The target is a dehydrogenase from Spongiibacteraceae.

Target sequence: MKPATPLTYFQHHKALLLDLFHHCQMQFPFADDRASDIDIEFIDRLQMLAAAETANDDFQQQGQYLLTQVVTHYPHITPRVNRDLFWFFGGECLHYMGDDELALYQQLDEMLSDDAKLDYQKAKSRVFKLH

Starting nanobody, numbered sequentially along the chain: QVQLVESGGGLVQAGGSLRLSCAASGFTVSRIVNYWYRQAPGKEREWVAAIRQSKDKTEYADSVKGRFTISRDNAKNTVYLQMNSLKPEDTAVYYCYVIWNAEYWGQGTQVTVSA

The predicted pose of the binder on its target:
């Protein structure tokens, strides 16, 4: 049996989406049996996004839309959205990121582009100075 | 602990029908989207059908539209796939699939459709 390999860039961000989905399921209004139709549509779409197998244009557009919905309609959930996801989906999501943060993610993308074998977590720790 | 157990597969002649069941535990089937996937020998696993939390919202791959119906029984915590007008190209291992705190797959059930 081979040891576990590091997650790919896409797999890393899918894992973050899965974490967000699971957190939402434990929060108002999604934990409530009486969630509105709009809330149910949101959580269904978030689950479907987390289940996606490829990062096509529809995936990107849905991710941008859903993260924006968290920020505007679920402010109690917003602090639990991993910042990697705002960068990953980009577009409208970048409006929620500061210039210094954007510069760090730009550095991270350059480092990963320069070394395709580099583990995402290691690269992020180097750029963000995390210990 | 999440578990998914498929049943109802078998050998059937073309034009026939089968009903697959996915008995779930560790979560409530009505509270998440439930999926059926299949994998034919030598091919990539492919999506077949989904049923959303609302019973009015089901989705199907083009290859099975009009022939397959996904449903659930909340009292039994079970999801079904009714497969009608079966074709040899429907031959595959069929899996139920959910996302909860991780991705979960059942063990699969073999469907074989003879000419």

All structures and binding outcomes here are computed predictions, and none has been measured.

## Position 99: isoleucine to methionine

The I99M mutant is predicted to bind worse than the starting design, our first baseline. In the binder's CDR3 loop, Ile99 rests against a hydrophobic patch formed by the target's Leu18, Phe21, Ala50 and Ala51. With methionine there, the model cannot place the binder reliably. Both side chains are nonpolar, so the patch may prefer isoleucine's compact, branched shape to a longer, floppier chain. Ile99 stays.

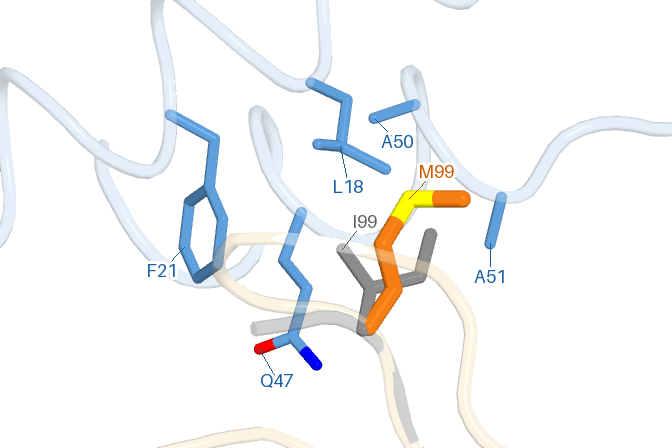
I99M laid onto the earlier pose near target Leu18, Phe21, Gln47, Ala50 and Ala51, with the old side chain gray, the new one orange and the target's residues blue. Here and below, any dashes link polar atoms that lie close in one sampled model; the text counts only contacts that most of the models share.

## Position 54: serine to leucine

The S54L mutant gains a great deal of predicted affinity. Ser54, in CDR2, has no lasting contact with the target. Leucine reaches the target's Asp37, Ile40 and Glu41, and its backbone hydrogen-bonds to Asp44. Next door, the binder's Lys55 picks up a salt bridge with Asp37.

Even an acidic surface offers nonpolar carbon to cover, here on Ile40 and the stems of the acidic side chains. Leucine probably exploits this and settles the loop. S54L joins the baseline.

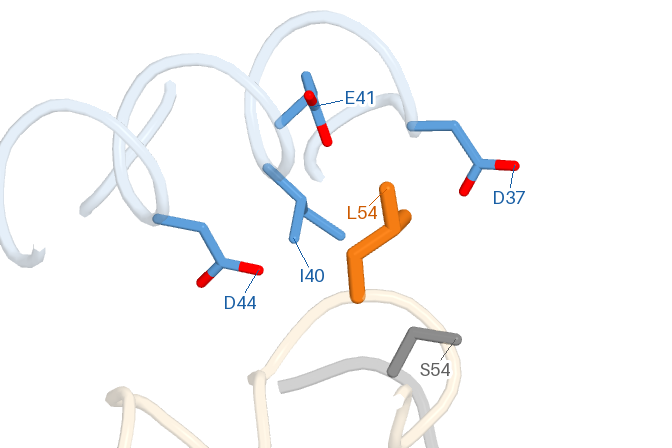
S54L beside target Asp37, Ile40, Glu41 and Asp44.

## Position 33: valine to lysine

Our model suggests that V33K severely hinders recognition of the target. Val33, in CDR1, nestles against the target's Asp44, Gln47 and Met48, with a backbone hydrogen bond to Gln47. The lysine mutant yields no trustworthy complex. A positive charge near Asp44 might look attractive, but the site is probably too snug for a long side chain that needs water around its tip. We keep valine.

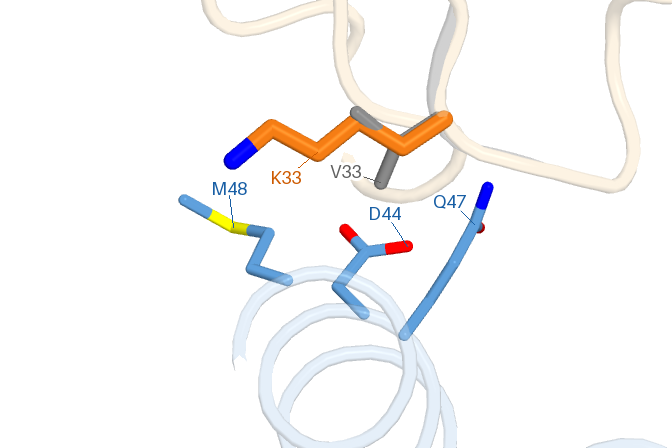
V33K laid onto the earlier pose, with target Asp44, Gln47 and Met48.

## Positions 31 and 100: leucine and phenylalanine

When it comes to R31L+W100F, predicted binding gets much worse. In the baseline, the binder's Arg31 forms a salt bridge with target Asp33, while its Trp100 leans on target Gln25. After both swaps, the binding position becomes uncertain. Leucine cannot replace the charge pair, and phenylalanine offers a smaller ring, but we cannot divide the blame between them. Neither is kept.

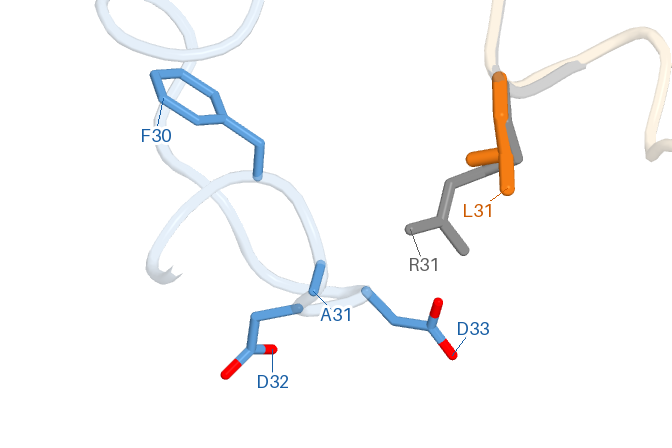
R31L laid onto the earlier pose, near target Phe30, Ala31, Asp32 and Asp33.

## Positions 35 and 55: phenylalanine and arginine

Introduced into the binder, Y35F+K55R leaves predicted affinity about the same. Tyr35 touches target Ala51, and phenylalanine, lacking the hydroxyl, adds Gln47 and Met48. Arg55 preserves lysine's salt bridge to target Asp37. Elsewhere, the binder's Ile99 gains packing and a backbone hydrogen bond with target Gln47, and its Glu103 meets target Leu18.

Both swaps conserve the basic chemistry, and the extra contacts bring no clear benefit. The baseline is unchanged.

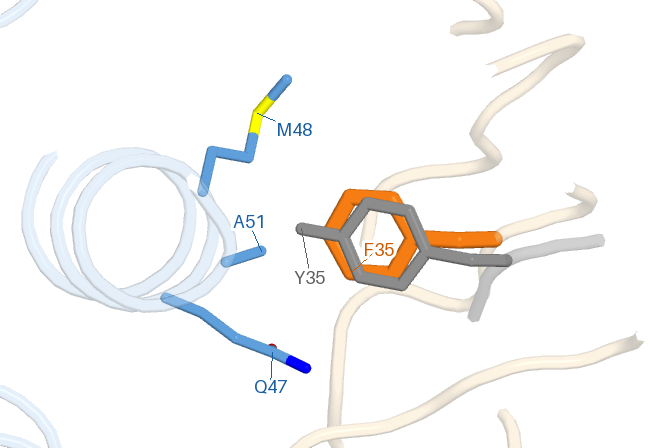
Y35F with target Gln47, Met48 and Ala51.

## Position 97: tyrosine to lysine

Against the baseline, Y97K is predicted to bind far worse. Tyr97, in CDR3, lies against the target's Ala51. Lysine finds no stable partner, and the binder adopts a different pose. An alanine offers nothing to a charged group, and the ring may also help support the binding loops. Tyr97 remains.

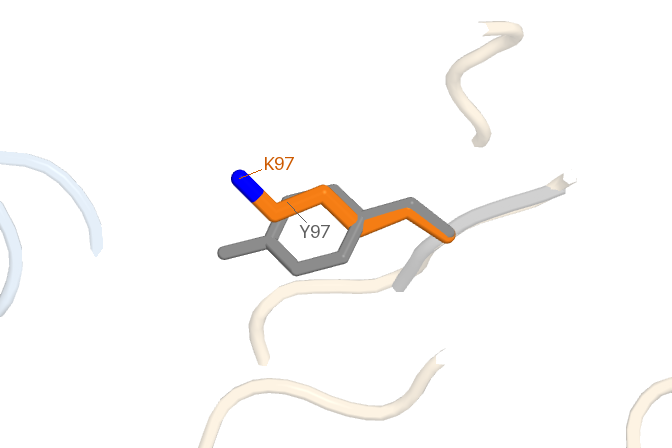
Y97K, with the old binder laid onto the new pose and no target residue close enough to draw.

## Position 103: glutamate to leucine

The E103L mutant loses much of its predicted affinity. Glu103, in CDR3, pairs with the target's Lys14, and with leucine the model finds no convincing arrangement of the two proteins. Leucine cannot answer lysine's positive charge, which suggests that this salt bridge helps anchor the loop. The swap is dropped.

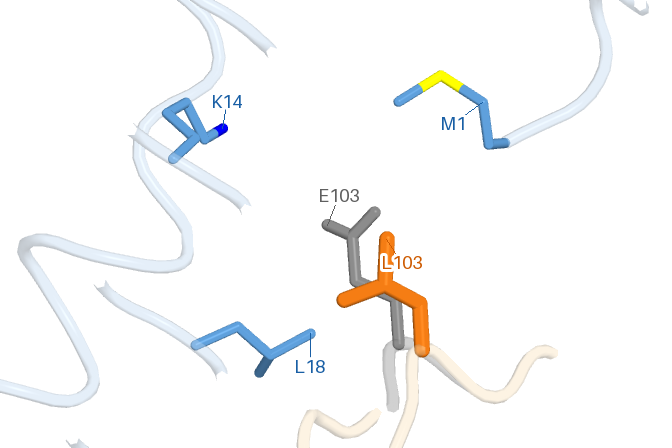
E103L near target Met1, Lys14 and Leu18.

## Positions 32 and 52: tyrosine and leucine

Our model suggests that I32Y+R52L enhances recognition of the target. In CDR1, Ile32 only grazes the target's Phe21, Gln25 and Gln47, whereas tyrosine sits firmly against them. In CDR2, Leu52 gives up arginine's salt bridges to target Glu41 and Asp44 but keeps the packing against Asp44 and Met48. The binder's Ile99 also gains a backbone hydrogen bond to Gln47, while its Trp100 loses its hold on Gln25.

Salt bridges are not all equally valuable: charged groups pay a price for shedding water, and leucine may cover this spot more cheaply. The swaps arrive together, so neither earns sole credit. Both enter the baseline.

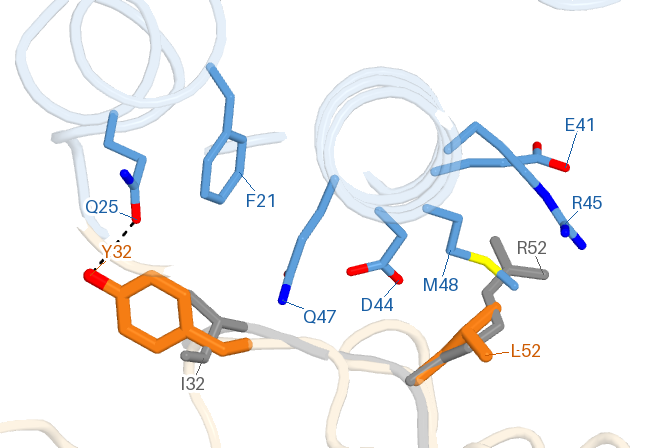
I32Y+R52L among target Phe21, Gln25, Glu41, Asp44, Arg45, Gln47 and Met48.

## Position 35: tyrosine to methionine

With Y35M, predicted binding stays about where it was. The binder's Tyr35 now contacts target Met48 and Ala51, and methionine covers the same pair. Together with the earlier phenylalanine mutant, this suggests that a sizeable nonpolar surface is enough here, with or without a ring. We stay with tyrosine.

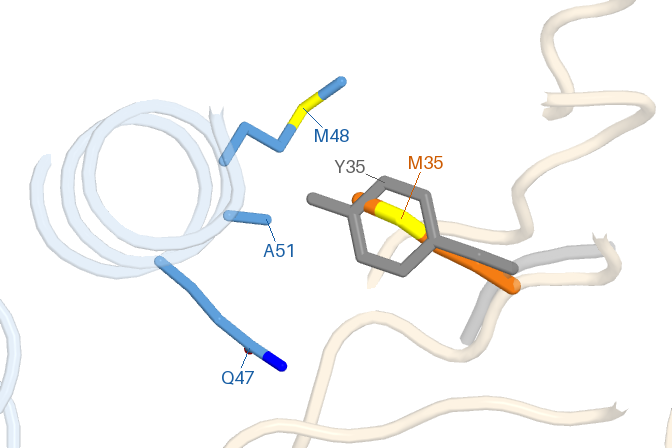
Y35M beside target Gln47, Met48 and Ala51.

## Position 32: tyrosine to methionine

Introduced into the binder, Y32M roughly conserves predicted affinity. Methionine takes over tyrosine's contacts with the target's Phe21, Gln25 and Gln47. Nearby, the binder's Trp100 gains a hydrogen bond to Gln25, and its Ile99 loses contact with Phe21. An aromatic ring appears optional at position 32, but replacing it earns nothing, so Tyr32 stays.

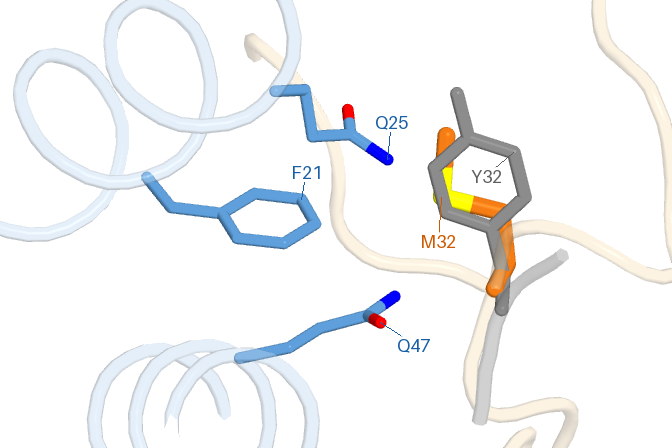
Y32M with target Phe21, Gln25 and Gln47.

## Position 32: tyrosine to valine

The Y32V mutant is predicted to bind about as well as the baseline. Where tyrosine presses on target Phe21, Gln25 and Gln47, the small valine merely brushes the two glutamines. The binder's Trp100 regains its packing on Gln25, perhaps compensating. This hints that R52L matters more than I32Y in the earlier pair, though it does not prove it. The baseline holds.

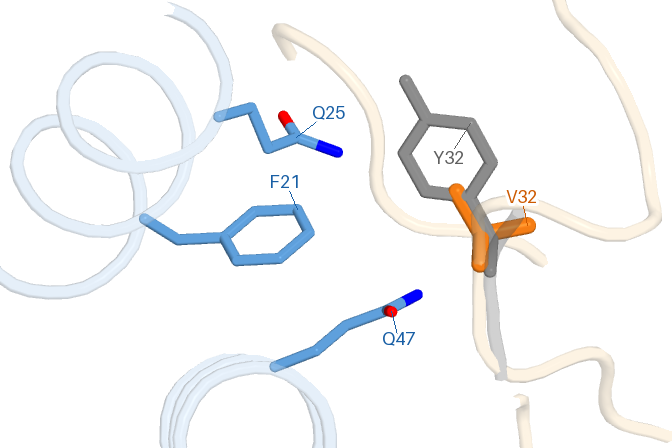
Y32V near target Phe21, Gln25 and Gln47.

## Position 100: tryptophan to isoleucine

The W100I mutant gains predicted affinity. Tryptophan and isoleucine alike make only glancing contact with the target's Leu18, Phe21 and His22, so the contacts do not explain the improvement. A smaller side chain may simply be easier for CDR3 to accommodate. W100I is carried forward.

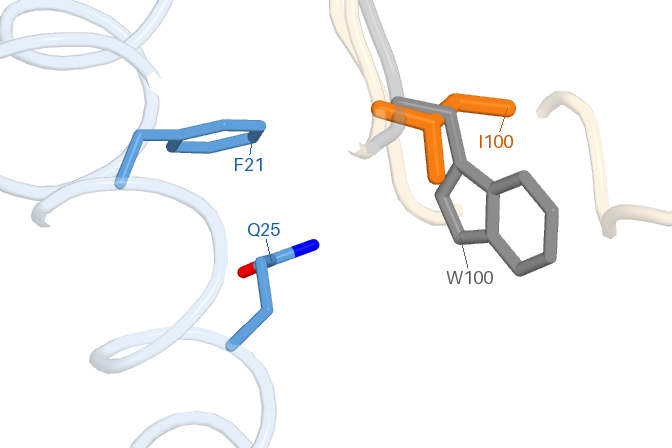
W100I beside target Phe21 and Gln25.

## Position 59: glutamate to tryptophan

Our model suggests that E59W hinders recognition of the target. Glu59, in CDR2, forms a salt bridge with the target's Arg45. Tryptophan makes no consistent contact in its place, and the binder's Ile99 loses its backbone hydrogen bond to target Gln47. Bulk seems a poor substitute for a matched charge here, and we keep Glu59.

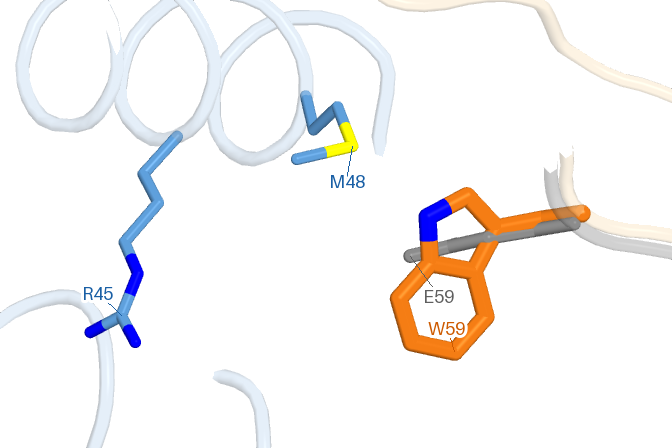
E59W near target Arg45 and Met48.

## Positions 31 and 32: threonine and arginine

As for R31T+Y32R, predicted binding hardly moves. Thr31 gives up arginine's salt bridge to target Asp33 and its backbone hydrogen bond to Gln25. Arg32 keeps tyrosine's contacts with target Phe21, Gln25 and Gln47, probably through its long carbon stem.

Elsewhere, the binder's own Arg45 pairs with target Glu53, its Glu103 touches target Leu18, and its Ile99 trades the hydrogen bond to Gln47 for packing. Arg31 thus seems dispensable in this setting, possibly because the new contacts make up for it. Neither swap is adopted.

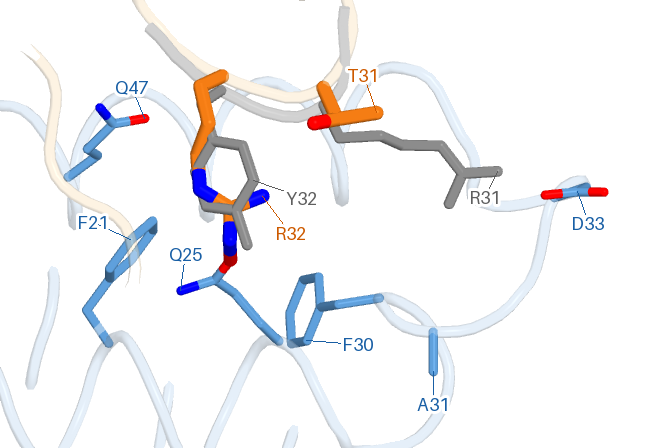
R31T+Y32R with target Phe21, Gln25, Phe30, Ala31, Asp33 and Gln47.

## Position 97: tyrosine to histidine

Introduced into the binder, Y97H leaves predicted affinity essentially intact. Histidine only skims target Ala51, where tyrosine makes fuller contact, and the binder's Gln53 gains packing against target Ile40. Since histidine is tolerated and lysine is not, a flat, largely uncharged ring may matter more than close contact with Ala51. Tyr97 is retained.

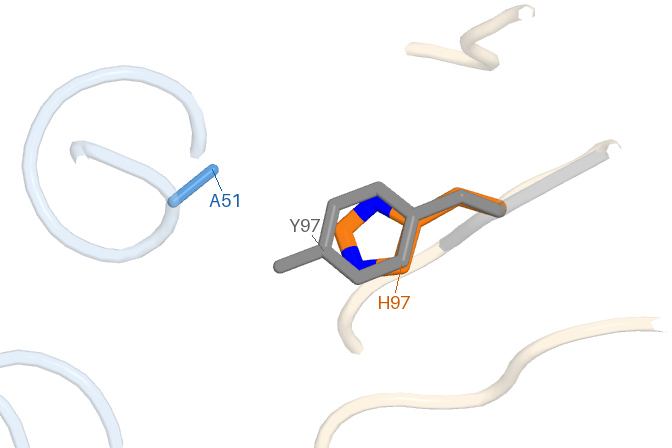
Y97H beside target Ala51.

## What this target wants

The best design carries I32Y+R52L+S54L+W100I. It has a confidently modelled interface and is predicted to bind far better than the starting nanobody.

Final sequence: QVQLVESGGGLVQAGGSLRLSCAASGFTVSRYVNYWYRQAPGKEREWVAAILQLKDKTEYADSVKGRFTISRDNAKNTVYLQMNSLKPEDTAVYYCYVIINAEYWGQGTQVTVSA

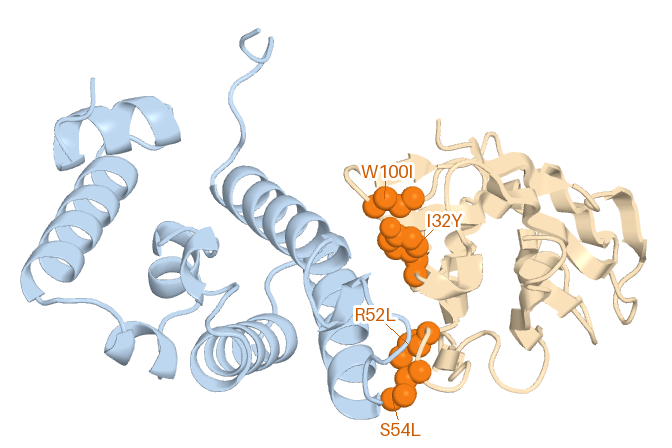
The whole final complex, with the target pale blue, the binder pale orange and side chains that differ from the start as orange spheres.

The predictions favor compact hydrophobic side chains against the target's helices: binder Ile99 on the Leu18, Phe21, Ala50 and Ala51 patch, Val33 by Gln47 and Met48, and Leu54 over Ile40. Leucine also appears to suit position 52, and isoleucine is preferred to tryptophan at 100.

Around this core, they favor keeping binder Glu103 opposite target Lys14, Glu59 opposite Arg45, and a positive residue at 55 opposite Asp37. Position 97 does best with a ring, 35 accepts several largely nonpolar side chains, and 32 is permissive. Arg31 can go in at least one combination.

The swaps to avoid, by these predictions, are lysine at 33 or 97, methionine at 99, the R31L+W100F pair, and hydrophobic replacements for the glutamates at 59 and 103.